# A minibinder for a DNA polymerase beta thumb domain protein

A tryptophan in a loop, with glutamates nearby, marked the binding site on this target, a DNA polymerase beta thumb domain-containing protein from a marine sediment metagenome.

Target sequence: MELERAQAIAAALVKELQPFCEEIMVAGSIRRQRPLVKDIDLVIIPANQGQLAVKLHAMGCRFGGPKAQRLQYKGANVDIYIATVETFPMLVLVRTGSGAFNRDLAIRAKGQGLHFAADGRGILNKDGQRVAWLSEGEILGTLGLPYIEPSRRERL

Starting binder: MELSEEDEELLEELIAELRRRHAEKGRRFTRAKAKLVRLTVRADAARIASGEMSLESYPEFFVEGNRDQFDEDDANAIVSVVQRILSR

Co-folded model of the target and the binder:
């Protein structure tokens, strides 16, 4: 679908889910400003996980687990990723992508003796300690990169 | 990171001010956002104190790296508290 239509569907979905969320962000190719969008990706910190789960089920969500949900909304495929405060910035980075951008970051982290923990833990040192996890800018900066706008994240 | 009682008070004053600013703008300042600010101030203060991050470059680094989460005025308020904690 075209970006403008995807943005309108995502905005309607965000409005519907916002009462059930502490935080909600549209990620994926919409956030990267791609002209053609296949899926809608959301990263959510639930206000109440049980109430959000009930809402998603009422909206037709039938697939997924406690950390990731899939549904159809207004003819679009939607992926919902559940975060905590501590995993939200890294999950936003990872789910914004692109997948190639993430792979490039992981290779860069490895070259510096660091680990790119895509599950939301952030950048880890050799002892498994989190050294960058509080913002996308911190994560990129720890890898020696400036802040990179989402629209420029197809490849590193 | 562990803050003194005085530094904890500075941090909570920051949280209250950010909440007030968001309310004036008709924006949500959630418990999750407050927790993120508290975690960020503690982590950044510790990193600058240990020499892992430059105090001189910190304001620009923070404002640029967090523009999707905080407008410039709110980002500068956070930076100011980090700087005040470190000046003691």

All structures and binding effects here, however believable, were computed rather than measured. Each variant was compared with the parent sequence, the best design up to that point. Mutations always refer to the binder.

## The first and second helices

Glutamate 5 to proline was predicted to be neutral. Neither side chain made steady contact with the target from this spot in the first helix, and the parent sequence was kept.

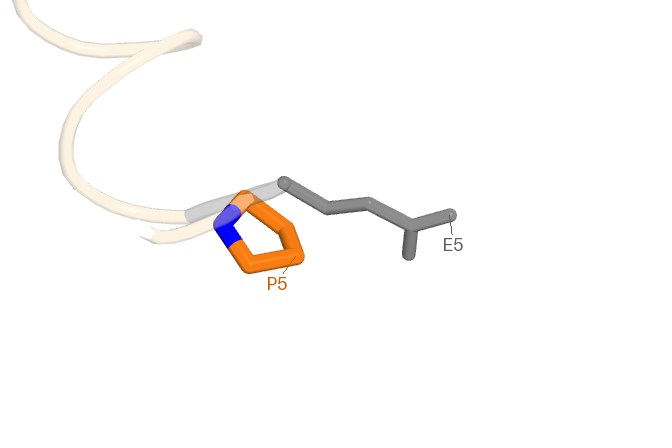
Glutamate 5 to proline, with no target residue in range; close-ups show old side chains in gray, new ones in orange and target residues in blue. Here and below, any dashes link polar atoms that lie close in one sampled model; the text follows the consensus of the predictions, so the two can differ.

With arginine 47 to methionine, predicted affinity decreased sharply. In the second helix, Arg47 had formed a salt bridge with target Glu138, and the variant could not be placed reliably. Uncharged methionine cannot make that pair, which probably anchored the helix.

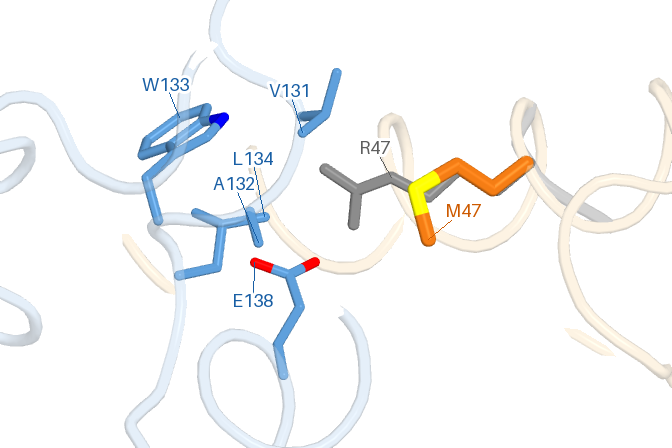
Arginine 47 to methionine, overlaid on the parent's pose, with target Trp133, Leu134 and Glu138.

Leucine 39 to alanine with asparagine 66 to aspartate gave a far poorer predicted binder. Leu39 had rested against target Glu86 and Trp133, while Asn66 grazed Ser135. No dependable pose emerged; lost packing or added negative charge near an acidic surface could have been responsible.

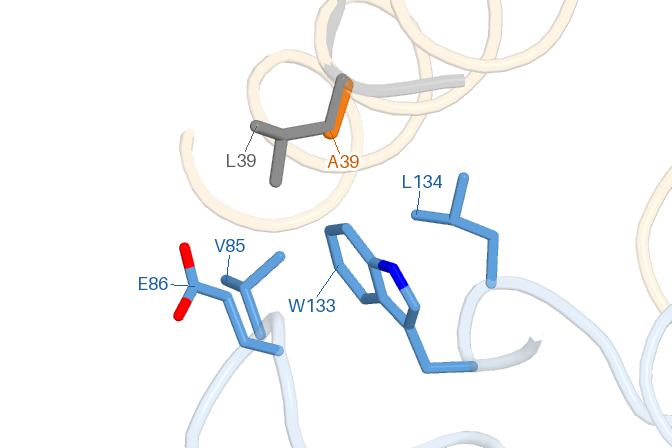
Leucine 39 to alanine, overlaid on the parent's pose, with target Val85, Glu86 and Trp133.

## Around the target's tryptophan loop

Leucine 36 to isoleucine plus aspartate 68 to glutamate was predicted to be deleterious. Ile36 still touched target Val85, and Glu68 kept the salt bridge to target Arg31 and the hydrogen bond to Tyr147. Binder Phe61 lost contact with Glu138, but that had also happened in the neutral proline variant, so the contacts explained little.

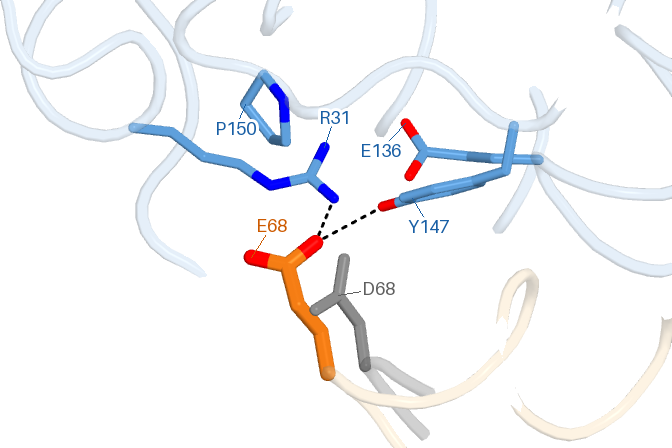
Aspartate 68 to glutamate, with target Arg31, Glu136 and Tyr147.

Alanine 43 to valine with glycine 65 to threonine increased predicted affinity. Alanine had scarcely reached target Leu134, whereas valine packed against both Trp133 and Leu134. In the third helix, Thr65 kept glycine's backbone hydrogen bond to target Gly137, packed against that residue and added a backbone hydrogen bond to Ser135. Binder Gln69 also gained a hydrogen bond to the Leu134 backbone. Either larger side chain may have filled spare room, and both were carried forward.

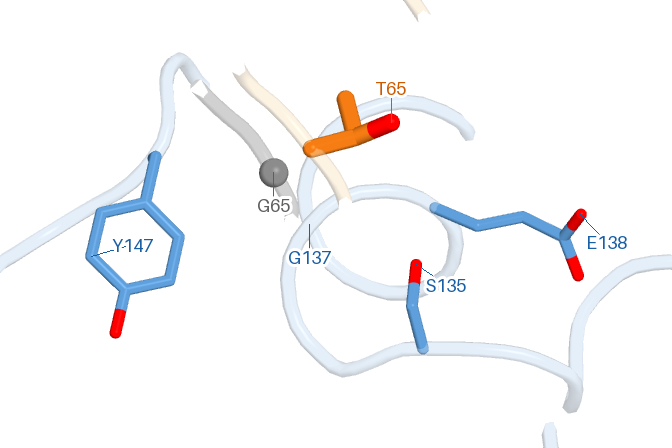
Glycine 65 to threonine, with target Ser135, Gly137 and Glu138.

Alanine 32 to histidine together with leucine 39 to histidine was predicted to be strongly deleterious. Ala32 had sat against target Glu22 and Ile45, hydrogen bonding to Glu22 through its backbone. His32 lost that bond and lay against Glu23, Ile45, Val85 and Phe88, while His39 traded Glu86 for Trp133. Binder Leu36 came off Val85, suggesting that one or both bulky, polar rings had unseated the helix.

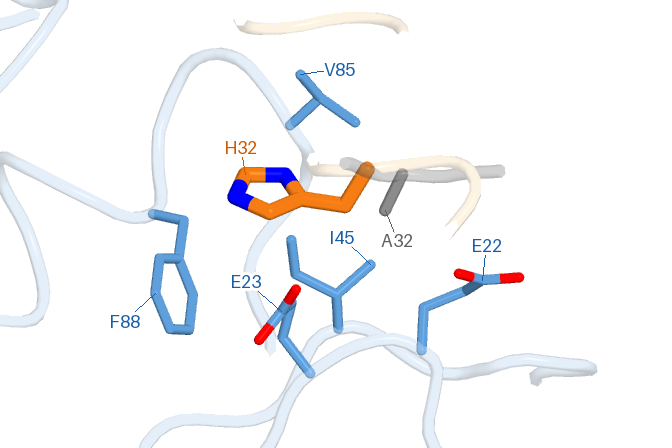
Alanine 32 to histidine, with target Glu22, Glu23, Ile45, Val85 and Phe88.

Predicted affinity decreased with glutamine 69 to arginine. This loop residue kept its hydrogen bond to the target's Leu134 backbone and added contact with Ser135, but binder Leu39 lost Glu86. The longer, charged side chain may have fitted less comfortably.

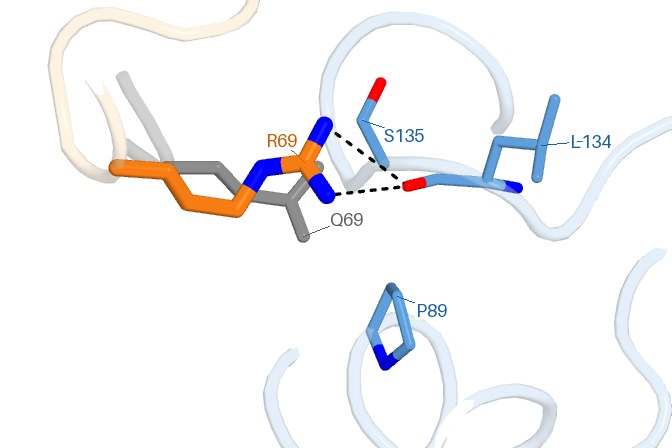
Glutamine 69 to arginine, with target Pro89, Leu134 and Ser135.

## The flanking contacts and loops

Arginine 28 to tyrosine with arginine 47 to asparagine made a much poorer predicted binder. Arg28, in a loop, had touched target Gln18 and hydrogen bonded to the Cys21 backbone; Arg47 had engaged Glu138 and the Val131 backbone. The variant's position was uncertain. Given the methionine result, losing Arg47 might have been enough, leaving the effect of Tyr28 unknown.

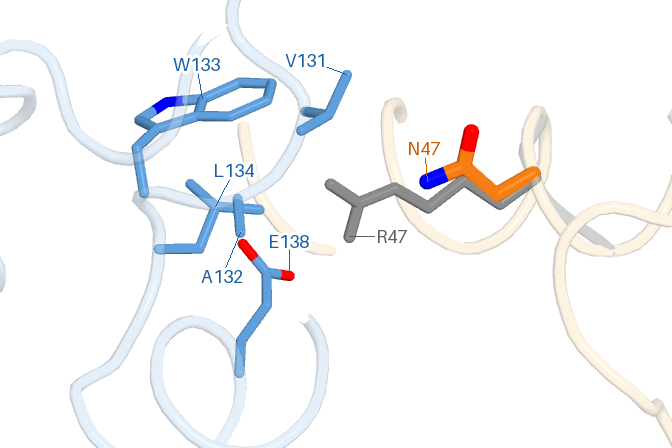
Arginine 47 to asparagine, overlaid on the parent's pose, with target Val131 and Glu138.

Phenylalanine 70 to tyrosine was predicted to be beneficial and joined the parent sequence. Neither ring touched the target steadily. Elsewhere, binder Lys33 gained a salt bridge to target Glu23, Thr65 reached Glu138, and Asn66 hydrogen bonded to Ser135. The added hydroxyl presumably acted indirectly, perhaps by settling its loop.

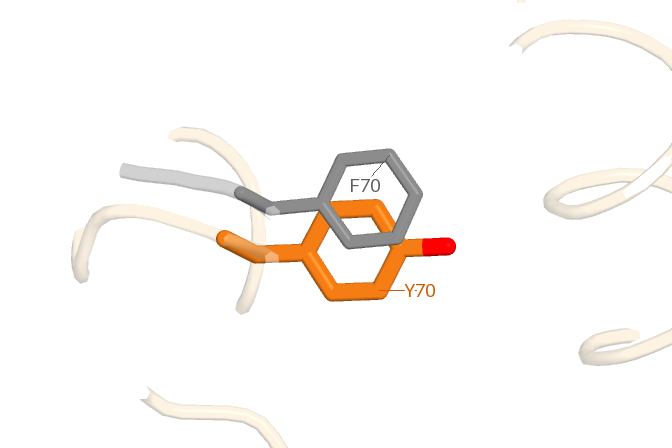
Phenylalanine 70 to tyrosine, with no target residue near enough to draw.

Leucine 36 to arginine combined with glutamine 69 to arginine decreased predicted affinity. Arg36 kept contact with target Val85, reached Pro89 and hydrogen bonded to the Val85 and Leu134 backbones. Arg69 left Leu134 and Ser135 for a salt bridge with Glu23, which lost its bonds to binder Thr30 and Lys33. The new polar contacts apparently did not repay those displaced.

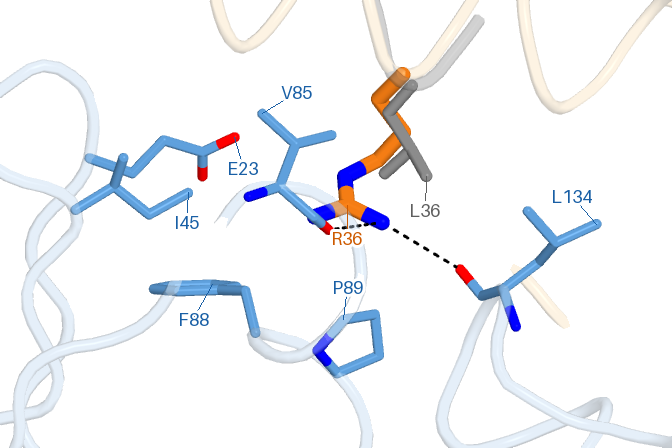
Leucine 36 to arginine, with target Glu23, Val85, Pro89 and Leu134.

Lysine 25 to arginine with glutamine 69 to arginine was also a poorer predicted binder. Position 25, in the first helix, stayed clear of the target. Arg69 kept glutamine's contacts, but binder Asn66 and Asp68 lost hydrogen bonds to target Ser135 and the Glu136 backbone. Arg69, deleterious alone, was the likelier cause.

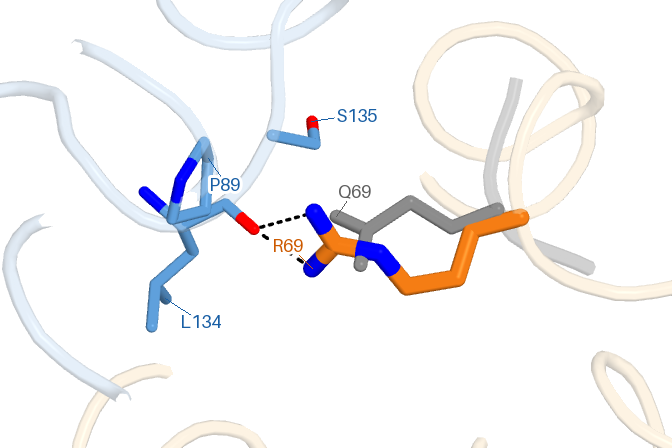
Glutamine 69 to arginine, with target Pro89, Leu134 and Ser135.

Arginine 31 to glutamate with glutamine 69 to leucine left predicted affinity about unchanged, and neither was adopted. Binder position 31 held target Glu22 through its backbone, a bond that survived the charge reversal. Leu69 stayed against Ser135 but could not hydrogen bond to Leu134, so that bond seemed dispensable, unless the mutations offset each other.

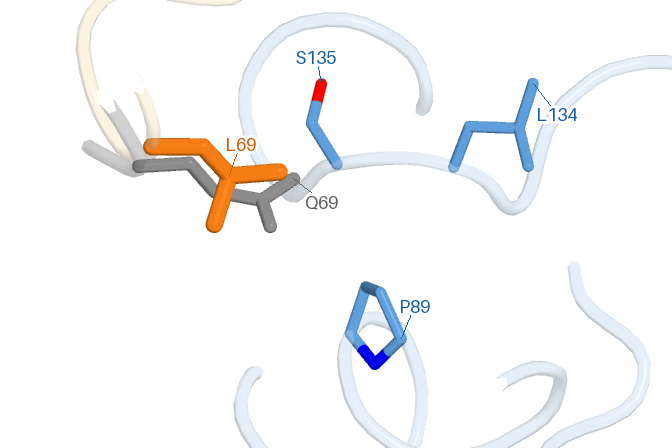
Glutamine 69 to leucine, with target Pro89, Leu134 and Ser135.

## The third helix and the Val85 patch

Threonine 65 to arginine plus asparagine 66 to threonine was predicted to be neutral. Arg65 kept the packing on target Gly137 and Glu138, extended to Gly141 and made backbone hydrogen bonds to Ser135 and Gly137. Thr66 lost asparagine's bond to Ser135. Gain and loss may have cancelled, and the parent sequence stayed.

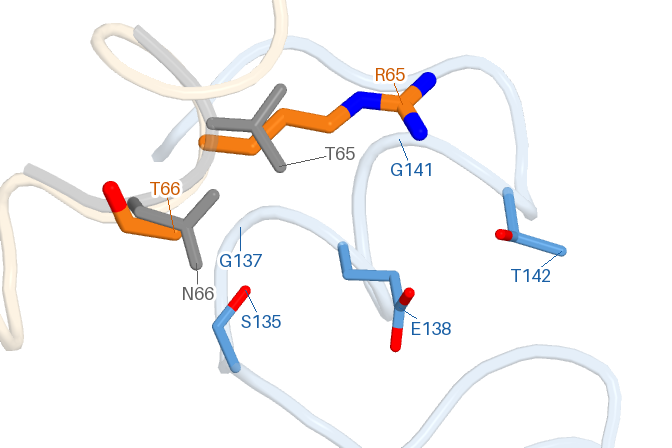
Threonine 65 to arginine and asparagine 66 to threonine, with target Ser135, Gly137, Glu138 and Gly141.

Lysine 35 to glutamate with phenylalanine 61 to tryptophan gave a better predicted binder, and both were kept. Glu35 still packed against target Val85 but gave up lysine's salt bridge to Glu86. Trp61 only brushed Glu138, where phenylalanine had no steady contact in the parent. These contacts did not account for the gain.

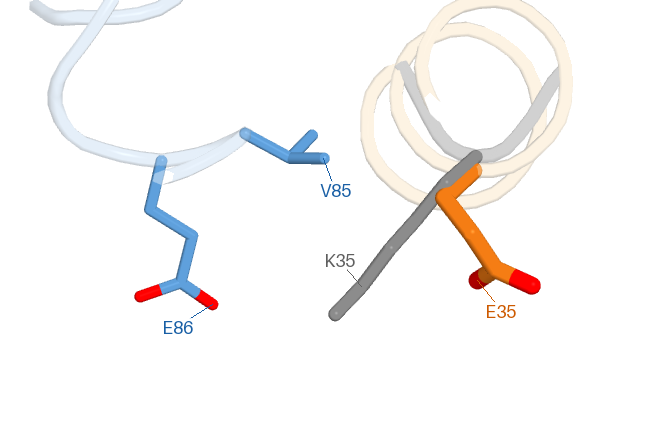
Lysine 35 to glutamate, with target Val85 and Glu86.

On this new parent, leucine 36 to arginine with glutamine 69 to arginine was again predicted to be deleterious. Arg36 stayed on target Val85, bonded to its backbone and formed a salt bridge with Glu23, while Arg69 kept glutamine's contacts. Binder Thr30 and Asn66 lost their hydrogen bonds to Glu23 and Ser135. Since Arg69 was unfavorable alone, the role of Arg36 remained unresolved.

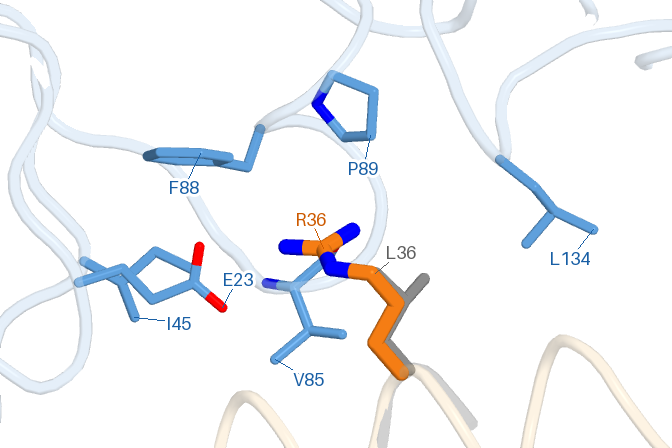
Leucine 36 to arginine, with target Glu23, Val85 and Pro89.

## The whole interface

The best design carried Glu35, Val43, Trp61, Thr65 and Tyr70. It was a far better predicted binder than the start, with a confidently modelled interface.

Final binder: MELSEEDEELLEELIAELRRRHAEKGRRFTRAKAELVRLTVRVDAARIASGEMSLESYPEWFVETNRDQYDEDDANAIVSVVQRILSR

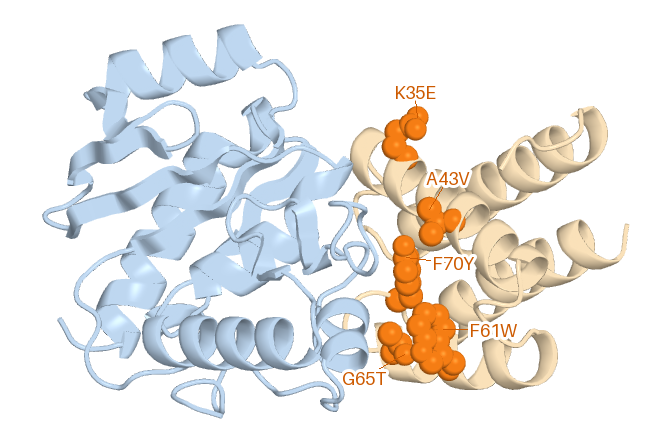
The final complex, with the target pale blue, the binder pale orange and side chains changed from the start as orange spheres.

The predictions favored a second helix carrying Arg47 against target Glu138, small Ala32 beside Glu22 and Ile45, and aliphatic Leu36, Leu39 and Val43 along Val85, Glu86, Trp133 and Leu134. Support was clearest for Arg47, since the others changed only in pairs. Binder Thr65, Asn66, Asp68 and Gln69 covered target residues 134 to 138 and Tyr147, with some latitude at 65 and 66. Tyr70 helped from outside the interface, and Glu35 with Trp61 was favored as a pair.

The predictions argued against removing the positive charge at 47, placing arginine at 69, or installing histidines at 32 and 39 together. New salt bridges alone were a poor guide to predicted affinity, even on this acidic surface.